# Fitting a minibinder to a coral TIR domain

How do you cover an oily patch of protein when it is ringed by charged side chains and exposed backbone? Burying the oily part tends to pay, but polar groups that lose their water need new partners. That is the problem posed by this site on a TIR domain-containing protein from the coral family Pocilloporidae.

The target sequence: MQYILFLYAESDKDEAEALKDYLQGKLRSFAELRNVGDAIAGEQEFTWELRRSHCVVLIVSRLSSSLIQNKRQEVEDEFVTFDGKVVHDEFKENKELLERLIIVSFTERNRNDWIPDGFDERKIFCLKAGV

The starting design, a helical minibinder of 92 residues: GEEEEAEEELEKLEELFAEVVRVLRGGGDDADEVFEKFEEFVEDSENKPIFMPFLVVVWILRYKRNRNNNPDEAEAEEAEEYLRFILDPFKR

Backbone model:
């Protein structure tokens, strides 16, 4: 069983979940796609879910970039749903995890969008509607 | 030995990548079969951390193509370029 973690801030939820549902349908039983809420229902830490995933899809937007750059958390229903500090630190220091990372944007790319240092831009995909 | 197994894995990978590129370019009704073979290859591979994100990329690019009214070859070219990138370390 392969685990795919979708990381997104609340402002990207609808589009991120649509993509996640599409991928889940295509991958069937080969992989399990989780958002952070699905993954931490058992009180697991954000860092642990990040490290156990075989692939991480990070949705980069103004809000998620701000959370990462300012090392802030987004909390929903008493659970951390996005931890900017963990994302910032883990992808800076862990090359193996960086190889598992795919970046998606639903908006036009902005020079202020967060991208890990040394990240291969061929793994960044713009899915803006109508493009 | 190990050298023969590595060469066989690379040859199988190249064949699977060619099939994936064909499907991304809009070829045939056999997309599910092609991706199923690729999934099996990835699951069995020692190089799983490199190939798992690629499988996700292939479907993301297909999702992008499905959202456009006028799909073009750019999505297939992006996947092919990414394929060549991850294959280069194995072709030395």
């Amino acid at each position: 069983m392969q685990y795919i973690l979708f990381l997104y801030a609340e402002s990207d939820k609808d589009e991120a979940e649509a993509l996640k549902d599409y991928l889940q349908g295509k991958l069937r039983s080969f992989a399990e796609l989780r958002n952070v809420g699905d993954a931490i229902a058992g009180e697991q830490e954000f860092t642990w879910e990040l490290r156990r995933s075989h692939c991480v899809v990070l949705i980069v937007s103004r809000l998620s970039s701000s959370l990462i750059q300012n090392k802030r958390q987004e909390v929903e229903d008493e659970f951390v749903t996005f931890d900017g500090k963990v994302v910032h630190d883990e992808f800076k220091e862990n090359k193996e995890l960086l190889e598992r990372l795919i970046i998606v944007s639903f908006t036009e790319r902005n020079r202020n969008d967060w991208i890990p240092d040394g990240f291969d831009e061929r793994k960044i995909f713009c899915l803006k509607a109508g493009v | 030995g190990e050298e023969e197994e590595a060469e066989e894995e690379l040859e199988k990978l190249e064949e699977l990548f060619a099939e994936v590129v064909r499907v991304l370019r809009g070829g045939g009704d056999d997309a599910d079969e092609v991706f199923e073979k690729f999934e099996e290859f990835v699951e069995d591979s020692e190089n799983k951390p490199i190939f798992m994100p690629f499988l996700v990329v292939v479907w993301i690019l297909r999702y992008k193509r499905n959202r456009n009214n006028n799909p073009d070859e750019a999505e297939a070219e992006e996947a092919e370029e990414y394929l060549r990138f991850i294959l280069d370390p194995f072709k030395r």

All structures and outcomes here are computed, and none has been tested at the bench. Each mutant is made from the best design so far, the incumbent, and compared with it. Edits are always in the binder, and the residues they touch are the target's.

## The central helix and its flanks

Binder Ile60 touches target Leu19, Leu23, Phe125 and Leu127, while Tyr63, also on the central third helix, meets Leu19, Tyr22 and Leu127. What does I60F + Y63L do?

Prediction: Computed binding goes down sharply, with no reliable bound arrangement. Phenylalanine may crowd the patch, or leucine may cover too little of it.

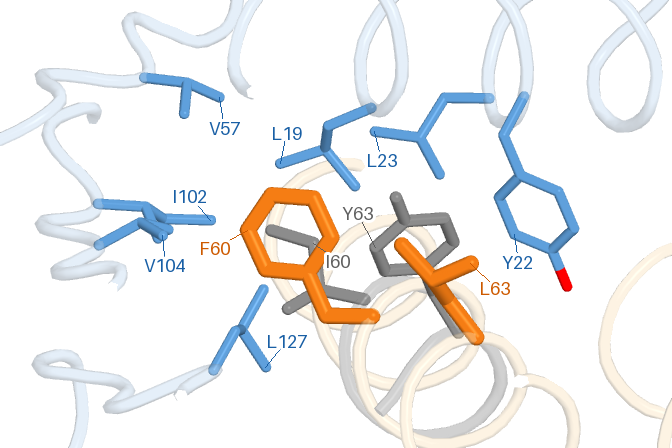
I60F + Y63L near target Leu19, Tyr22, Leu23 and Leu127, with old side chains gray, new ones orange and target residues blue. Throughout, dashed lines are the polar contacts of just the one model drawn; the description keeps to bonds found in a majority of the models.

What about N68H + Y82H? Binder Asn68 grazes target Gly130 and Val131, and Tyr82, on helix 4, rests against Lys123.

Prediction: Computed binding holds level, and the incumbent stays. His68 finds no lasting partner. His82 meets target Phe125 and hydrogen bonds to the Arg122 backbone, without evident benefit.

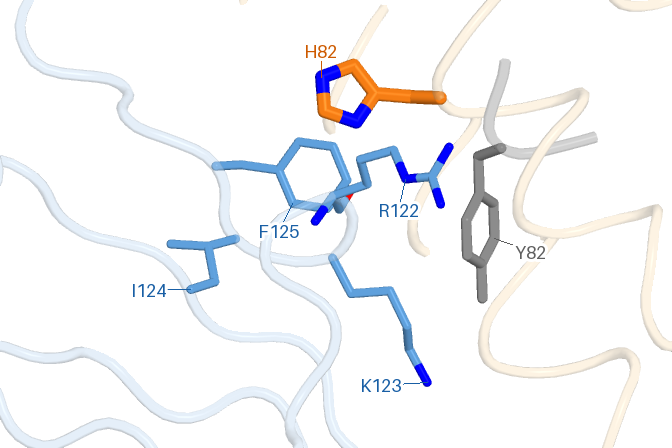
Y82H beside target Arg122, Lys123 and Phe125.

Binder Glu39, on helix 2, touches target Phe30. Binder Arg67 forms a salt bridge with Glu15, bonds to the Leu127 backbone and touches Ala129. How does E39V + R67N fare?

Prediction: Predicted binding is essentially unchanged. Val39 still meets Phe30, while Asn67 disengages. Arginine's polar contacts may be worth little where water competes for them.

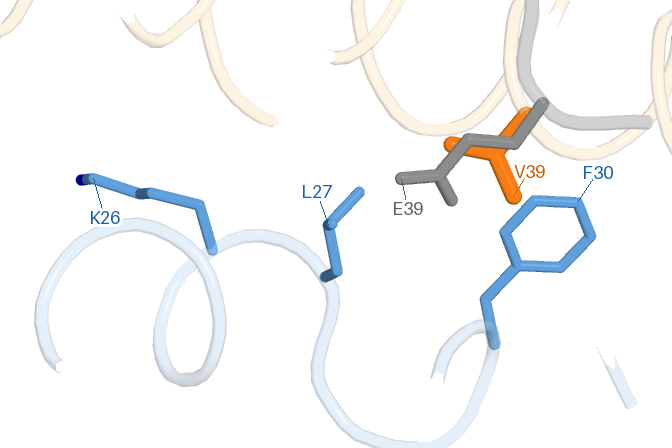
E39V near target Lys26, Leu27 and Phe30.

Does K48L + N68Q matter, given that binder Lys48 brushes target Gln2 and Asn68 brushes Gly130 and Val131?

Prediction: The pair is computed to be neutral. Leu48 settles against Gln2 and Gln68 stays free, probably too peripheral a change to register.

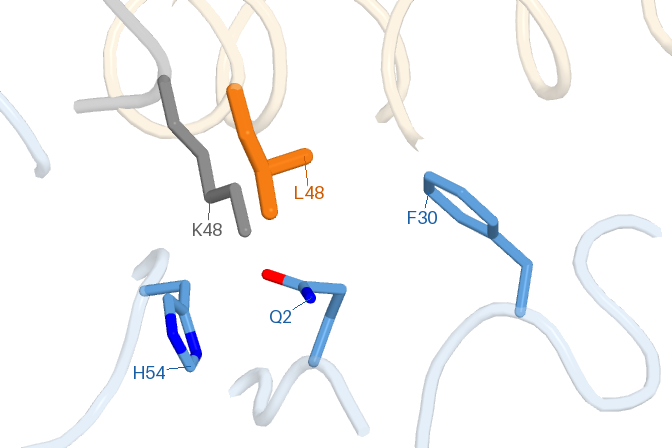
K48L with target Gln2, Phe30 and His54.

Binder Glu43 lies against target Phe30, and Leu61 against Phe125. What follows from E43Q + L61M?

Prediction: Computed binding hardly moves. Gln43 keeps its contact, suggesting the charge is dispensable. Met61 leaves Phe125 at no apparent net cost.

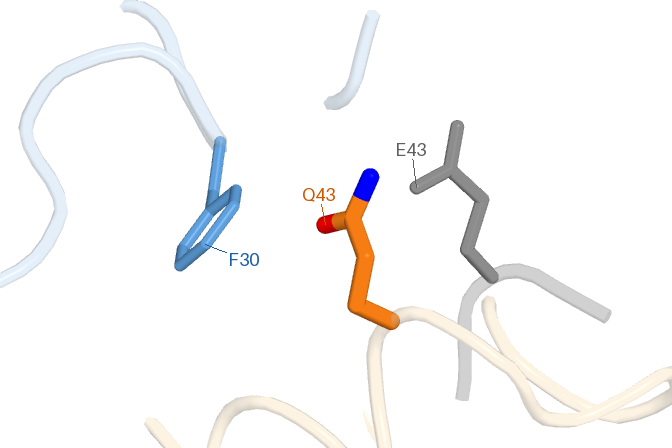
E43Q beside target Phe30.

And E39A + E43R + M52L? All three original residues touch target Phe30, with Met52 also reaching Gln2, Ile4 and His54.

Prediction: Predicted binding stays about the same. Ala39 only grazes Phe30, but Arg43 stays on it. Leu52 keeps methionine's partners and adds Cys55, apparently doing the same hydrophobic job.

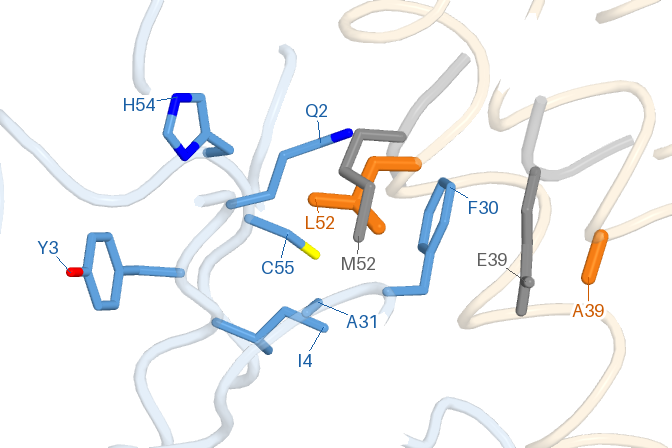
M52L + E39A among target Gln2, Ile4, Phe30 and His54.

## Around target Tyr22 and Arg122

Binder Asn66 skims target Tyr22, and Glu78 skims Phe125. What happens with N66E + E78Q?

Prediction: Computed binding goes up, and this mutant becomes the incumbent. Glu66 lies against Tyr22 and hydrogen bonds to it. Gln78 bonds to the backbone of target Arg122 and Ile124. Unlike glutamate, glutamine can donate hydrogen bonds, which may suit that exposed backbone, though either edit could supply the gain.

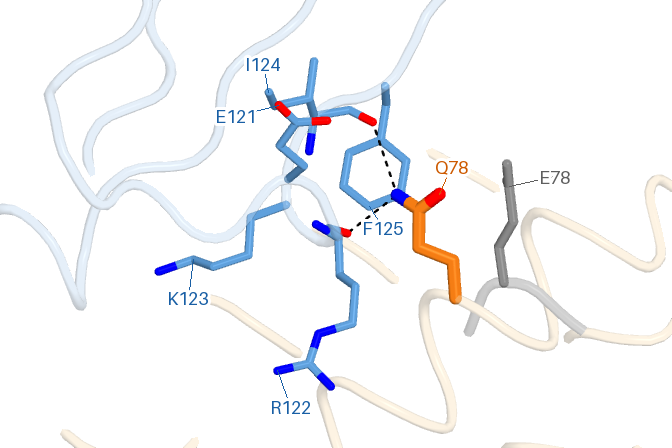
E78Q alongside target Arg122, Ile124 and Phe125.

Binder Glu43 touches target Phe30, Tyr63 spans Leu19, Tyr22 and Leu127, and Glu81 just reaches Arg122. Where does E43D + Y63I + E81W lead?

Prediction: Predicted binding is reduced. Asp43 keeps Phe30 and Trp81 spreads over Asp120, Arg122 and Lys123, but Ile63 retains only Tyr22. Uncovering the target leucines may outweigh the added contacts.

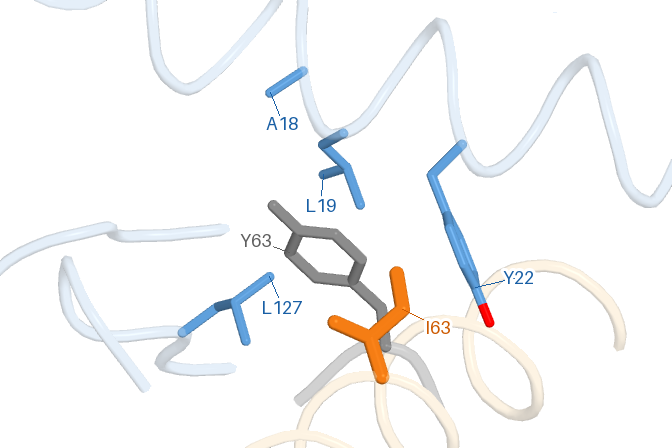
Y63I near target Leu19, Tyr22 and Leu127.

In the incumbent, Glu39 forms a salt bridge with target Arg28, and Tyr63 covers the same patch. What does E39I + Y63T bring?

Prediction: The pair is computed to be strongly unfavorable, and no dependable complex emerges. Losing a charge pair and a broad ring together may be too much.

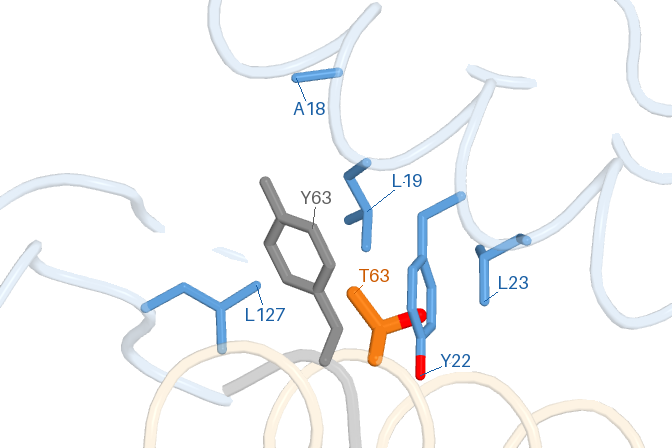
Y63T laid onto the earlier design's pose, near target Leu19, Tyr22 and Leu127.

How about E43Y + K48M + Y63R? Binder Glu43 meets target Phe30, Lys48 meets Gln2, and Tyr63 meets Leu19, Tyr22 and Leu127.

Prediction: Computed binding goes down steeply. Tyr43 stays on Phe30 and Met48 touches Gln2 and Phe30, but Arg63 misses Leu127. Binder Val42 and Met52 also leave Phe30, so poorer hydrophobic packing is a plausible cause.

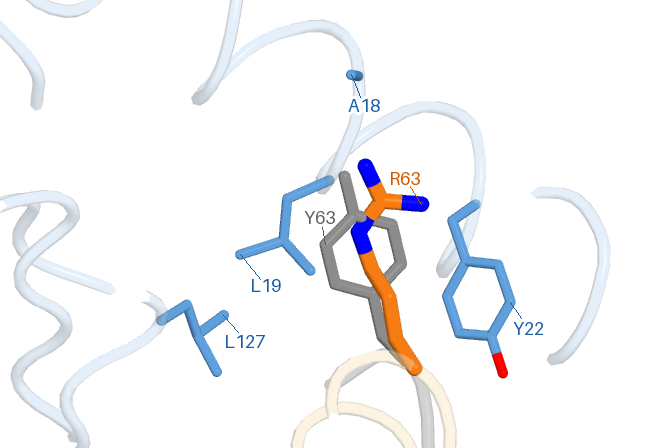
Y63R with target Leu19, Tyr22 and Leu127.

Binder Lys48 touches target Gln2, and Tyr82 touches Lys123. What is the effect of K48R + Y82R?

Prediction: Predicted binding is about unchanged. Arg48 lets go, while Arg82 meets Arg122 and Phe125 and bonds to the Ile124 backbone. Binder Gln78 loses its own backbone bonds, so this looks like an even trade.

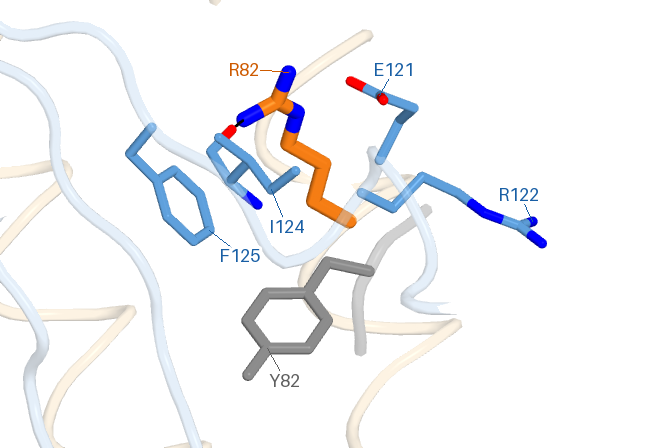
Y82R near target Arg122, Ile124 and Phe125, with the old binder laid onto the new pose.

What comes of E43Y + L61E + Y63E? Binder Glu43 sits on target Phe30, Leu61 on Phe125, and Tyr63 on Leu19, Tyr22 and Leu127.

Prediction: Predicted binding is greatly reduced. Tyr43 and Glu61 keep their partners, while Glu63 holds only Tyr22, with a hydrogen bond involving backbone. Carboxylates are costly to strip of water, which probably counts against them on this oily surface.

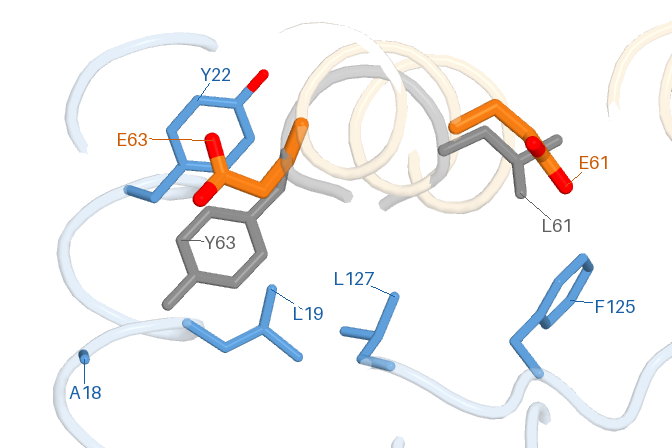
Y63E + L61E near target Leu19, Tyr22, Phe125 and Leu127.

## The hydrophobic face and its edges

Binder Glu36 pairs with the charge of target Arg28, and Leu55 touches Leu27 and Phe30. Does E36F + L55I shift anything?

Prediction: Computed binding stays level. Phe36 just brushes Lys26, and Ile55 keeps only Phe30. The salt bridge seems expendable.

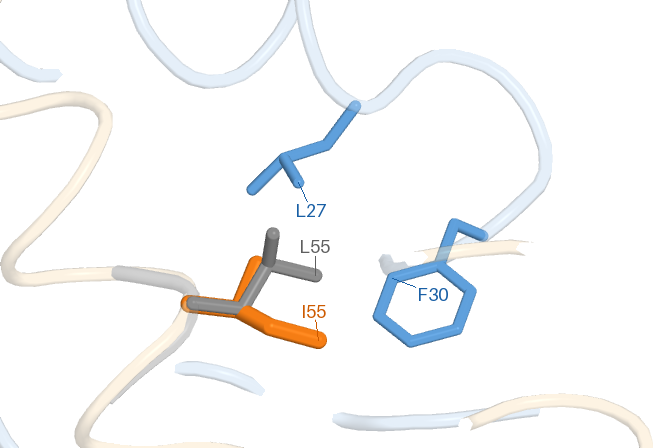
L55I beside target Leu27 and Phe30.

Binder Ile60 touches target Leu19 and Leu127, Glu66 bonds to Tyr22, and Glu75 grazes Phe125 and Cys126. What of I60R + E66L + E75D?

Prediction: This mutant is computed to be highly unfavorable, and its placement is uncertain. Likely reasons are a charge entering the hydrophobic center and leucine's inability to replace the Glu66 hydrogen bond.

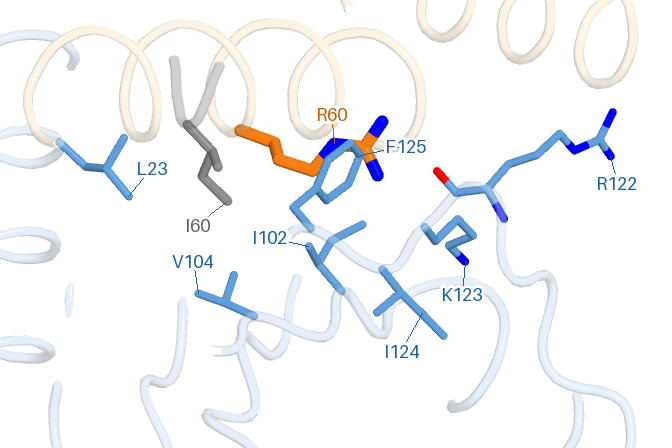
I60R laid onto the earlier design's pose, near target Leu23, Ile102, Val104 and Phe125.

How does V42A + Y63R + Y82F turn out? Binder Val42 touches target Phe30, Tyr63 the patch around Tyr22, and Tyr82 Lys123.

Prediction: Computed binding goes far down, leaving no trustworthy complex to inspect. Both mutants carrying Y63R fall heavily, which casts suspicion on it without isolating it.

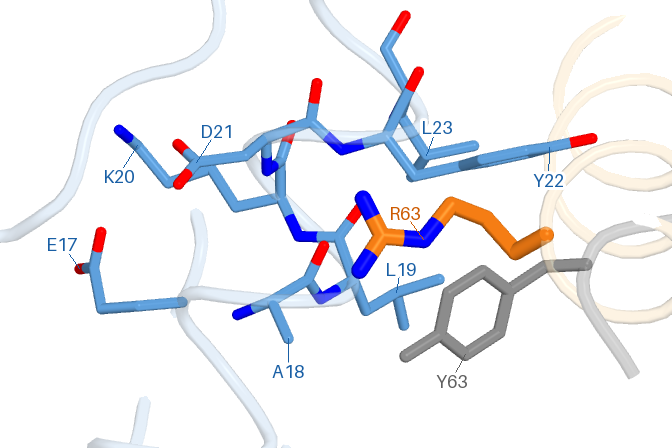
Y63R laid onto the earlier design's pose, near target Ala18, Leu19 and Tyr22.

Binder Leu61 rests on target Phe125, and Gln78 bonds to the backbone of Arg122 and Ile124. What does L61M + Q78W do?

Prediction: Predicted binding is reduced. Met61 keeps Phe125, and Trp78 leans on Arg122 and Lys123 without those bonds. Since L61M appears in an earlier neutral mutant, losing glutamine is the likelier cause.

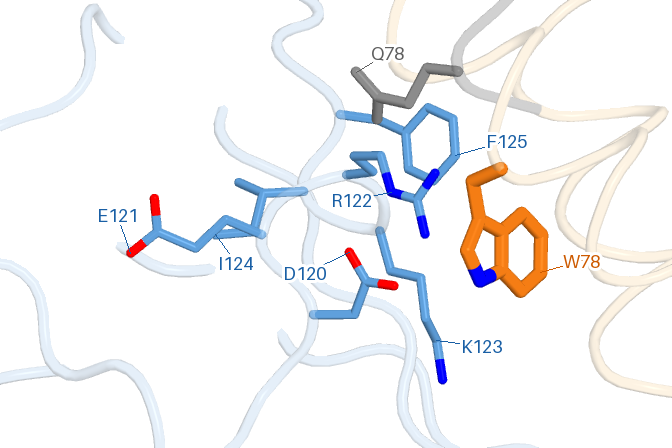
Q78W alongside target Arg122, Lys123 and Ile124.

Binder Pro49 has no regular partner, while Trp59 touches target Leu23, Lys26 and Leu27. What about P49T + W59L?

Prediction: Predicted binding is improved, and both edits join the incumbent. Thr49 hydrogen bonds to target Gln2 and touches His54, while Leu59 keeps tryptophan's partners. The new bond may help, as may the trimmer side chain.

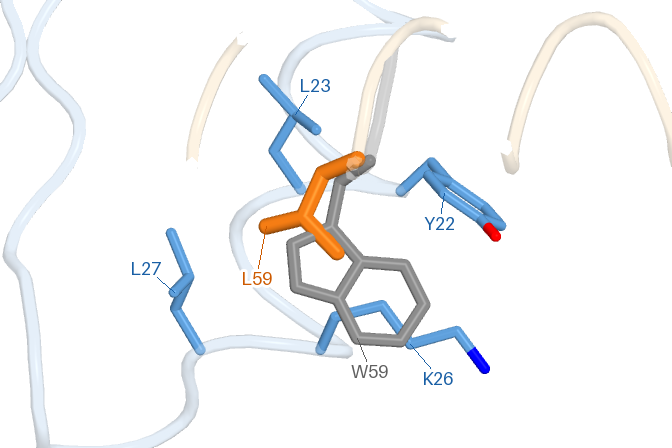
W59L among target Tyr22, Leu23, Lys26 and Leu27.

## Helix 4 and the charged rim

Binder Tyr63 covers target Leu19, Tyr22 and Leu127, Glu81 touches Arg122, and Phe85 touches Asp120 and Arg122. What follows from Y63Q + E81G + F85Y?

Prediction: The combination is computed to be favorable and becomes the incumbent. Gln63 keeps Leu19 and Tyr22, and Gly81 grazes Arg122. Tyr85 retains its ring contacts, adds Lys123 and hydrogen bonds to Glu99. Its hydroxyl is a plausible source of the gain, though no mutant tests it alone. Position 63 evidently need not be aromatic in this setting.

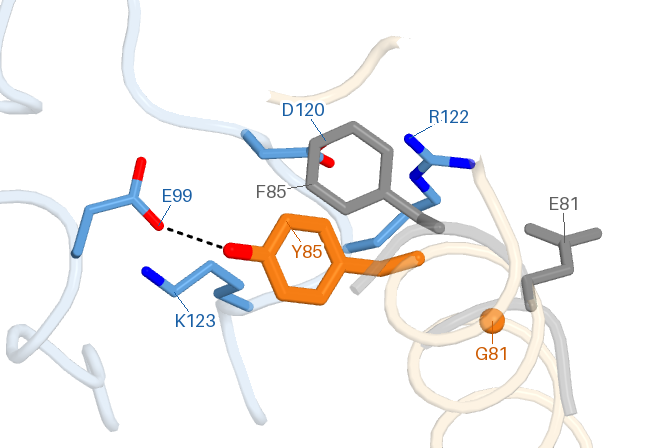
F85Y + E81G near target Glu99, Asp120, Arg122 and Lys123.

Binder Leu55 touches target Leu27 and Phe30. Binder Gln78 now lies against Phe125 and Cys126, bonding to the latter's backbone. How does L55V + Q78M fare?

Prediction: Computed binding goes down sharply. Val55 only brushes Leu27, and Met78 shifts to Arg122 without the backbone bond. Shorter reach and a missing amide probably both cost something.

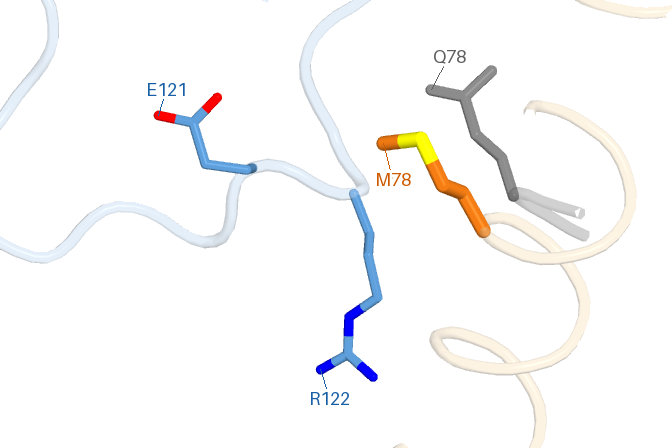
Q78M near target Glu121 and Arg122, with the old binder laid onto the new pose.

## The whole interface

The best design carries P49T + W59L + Y63Q + N66E + E78Q + E81G + F85Y. Its interface is confidently modelled, and its predicted binding is greatly improved over the start.

Its sequence: GEEEEAEEELEKLEELFAEVVRVLRGGGDDADEVFEKFEEFVEDSENKTIFMPFLVVVLILRQKRERNNNPDEAEAEQAEGYLRYILDPFKR

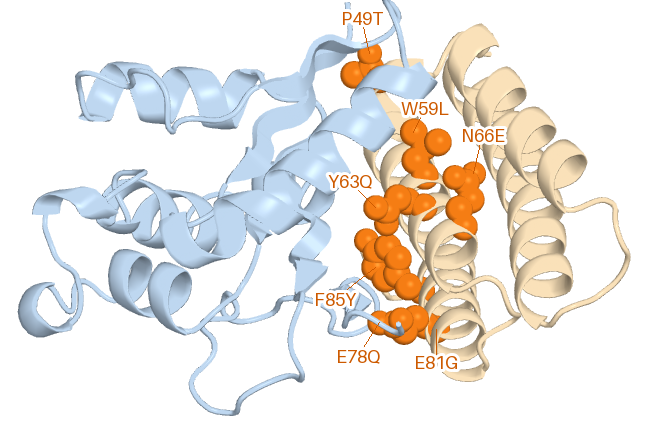
The final complex, with the target pale blue, the binder pale orange and side chains that differ from the start as orange spheres.

The predictions favor a hydrophobic stripe along binder helix 3. Met52, Pro53, Leu55, Val56, Val57, Leu59, Ile60 and Leu61 cover the target surface that includes Ile4, Leu19, Leu23, Leu27, Phe30, Ile102, Phe125 and Leu127. Moderate bulk appears sufficient, even at position 59.

Around that stripe, they favor hydrogen bonding side chains: binder Thr49 for target Gln2, Glu66 for Tyr22, Tyr85 for Glu99, and Gln78 for the exposed backbone from Arg122 to Cys126. Binder position 63 accommodates tyrosine or glutamine, perhaps because both combine reach with a neutral polar tip. The salt bridges from binder positions 36 and 67 appear optional.

Because edits come in groups, the warnings are inferences. The predictions argue against arginine or phenylalanine at binder position 60, charged or shorter branched residues at 63, glutamate at 61, valine at 55, and trading the amide at 78 for a hydrophobic side chain.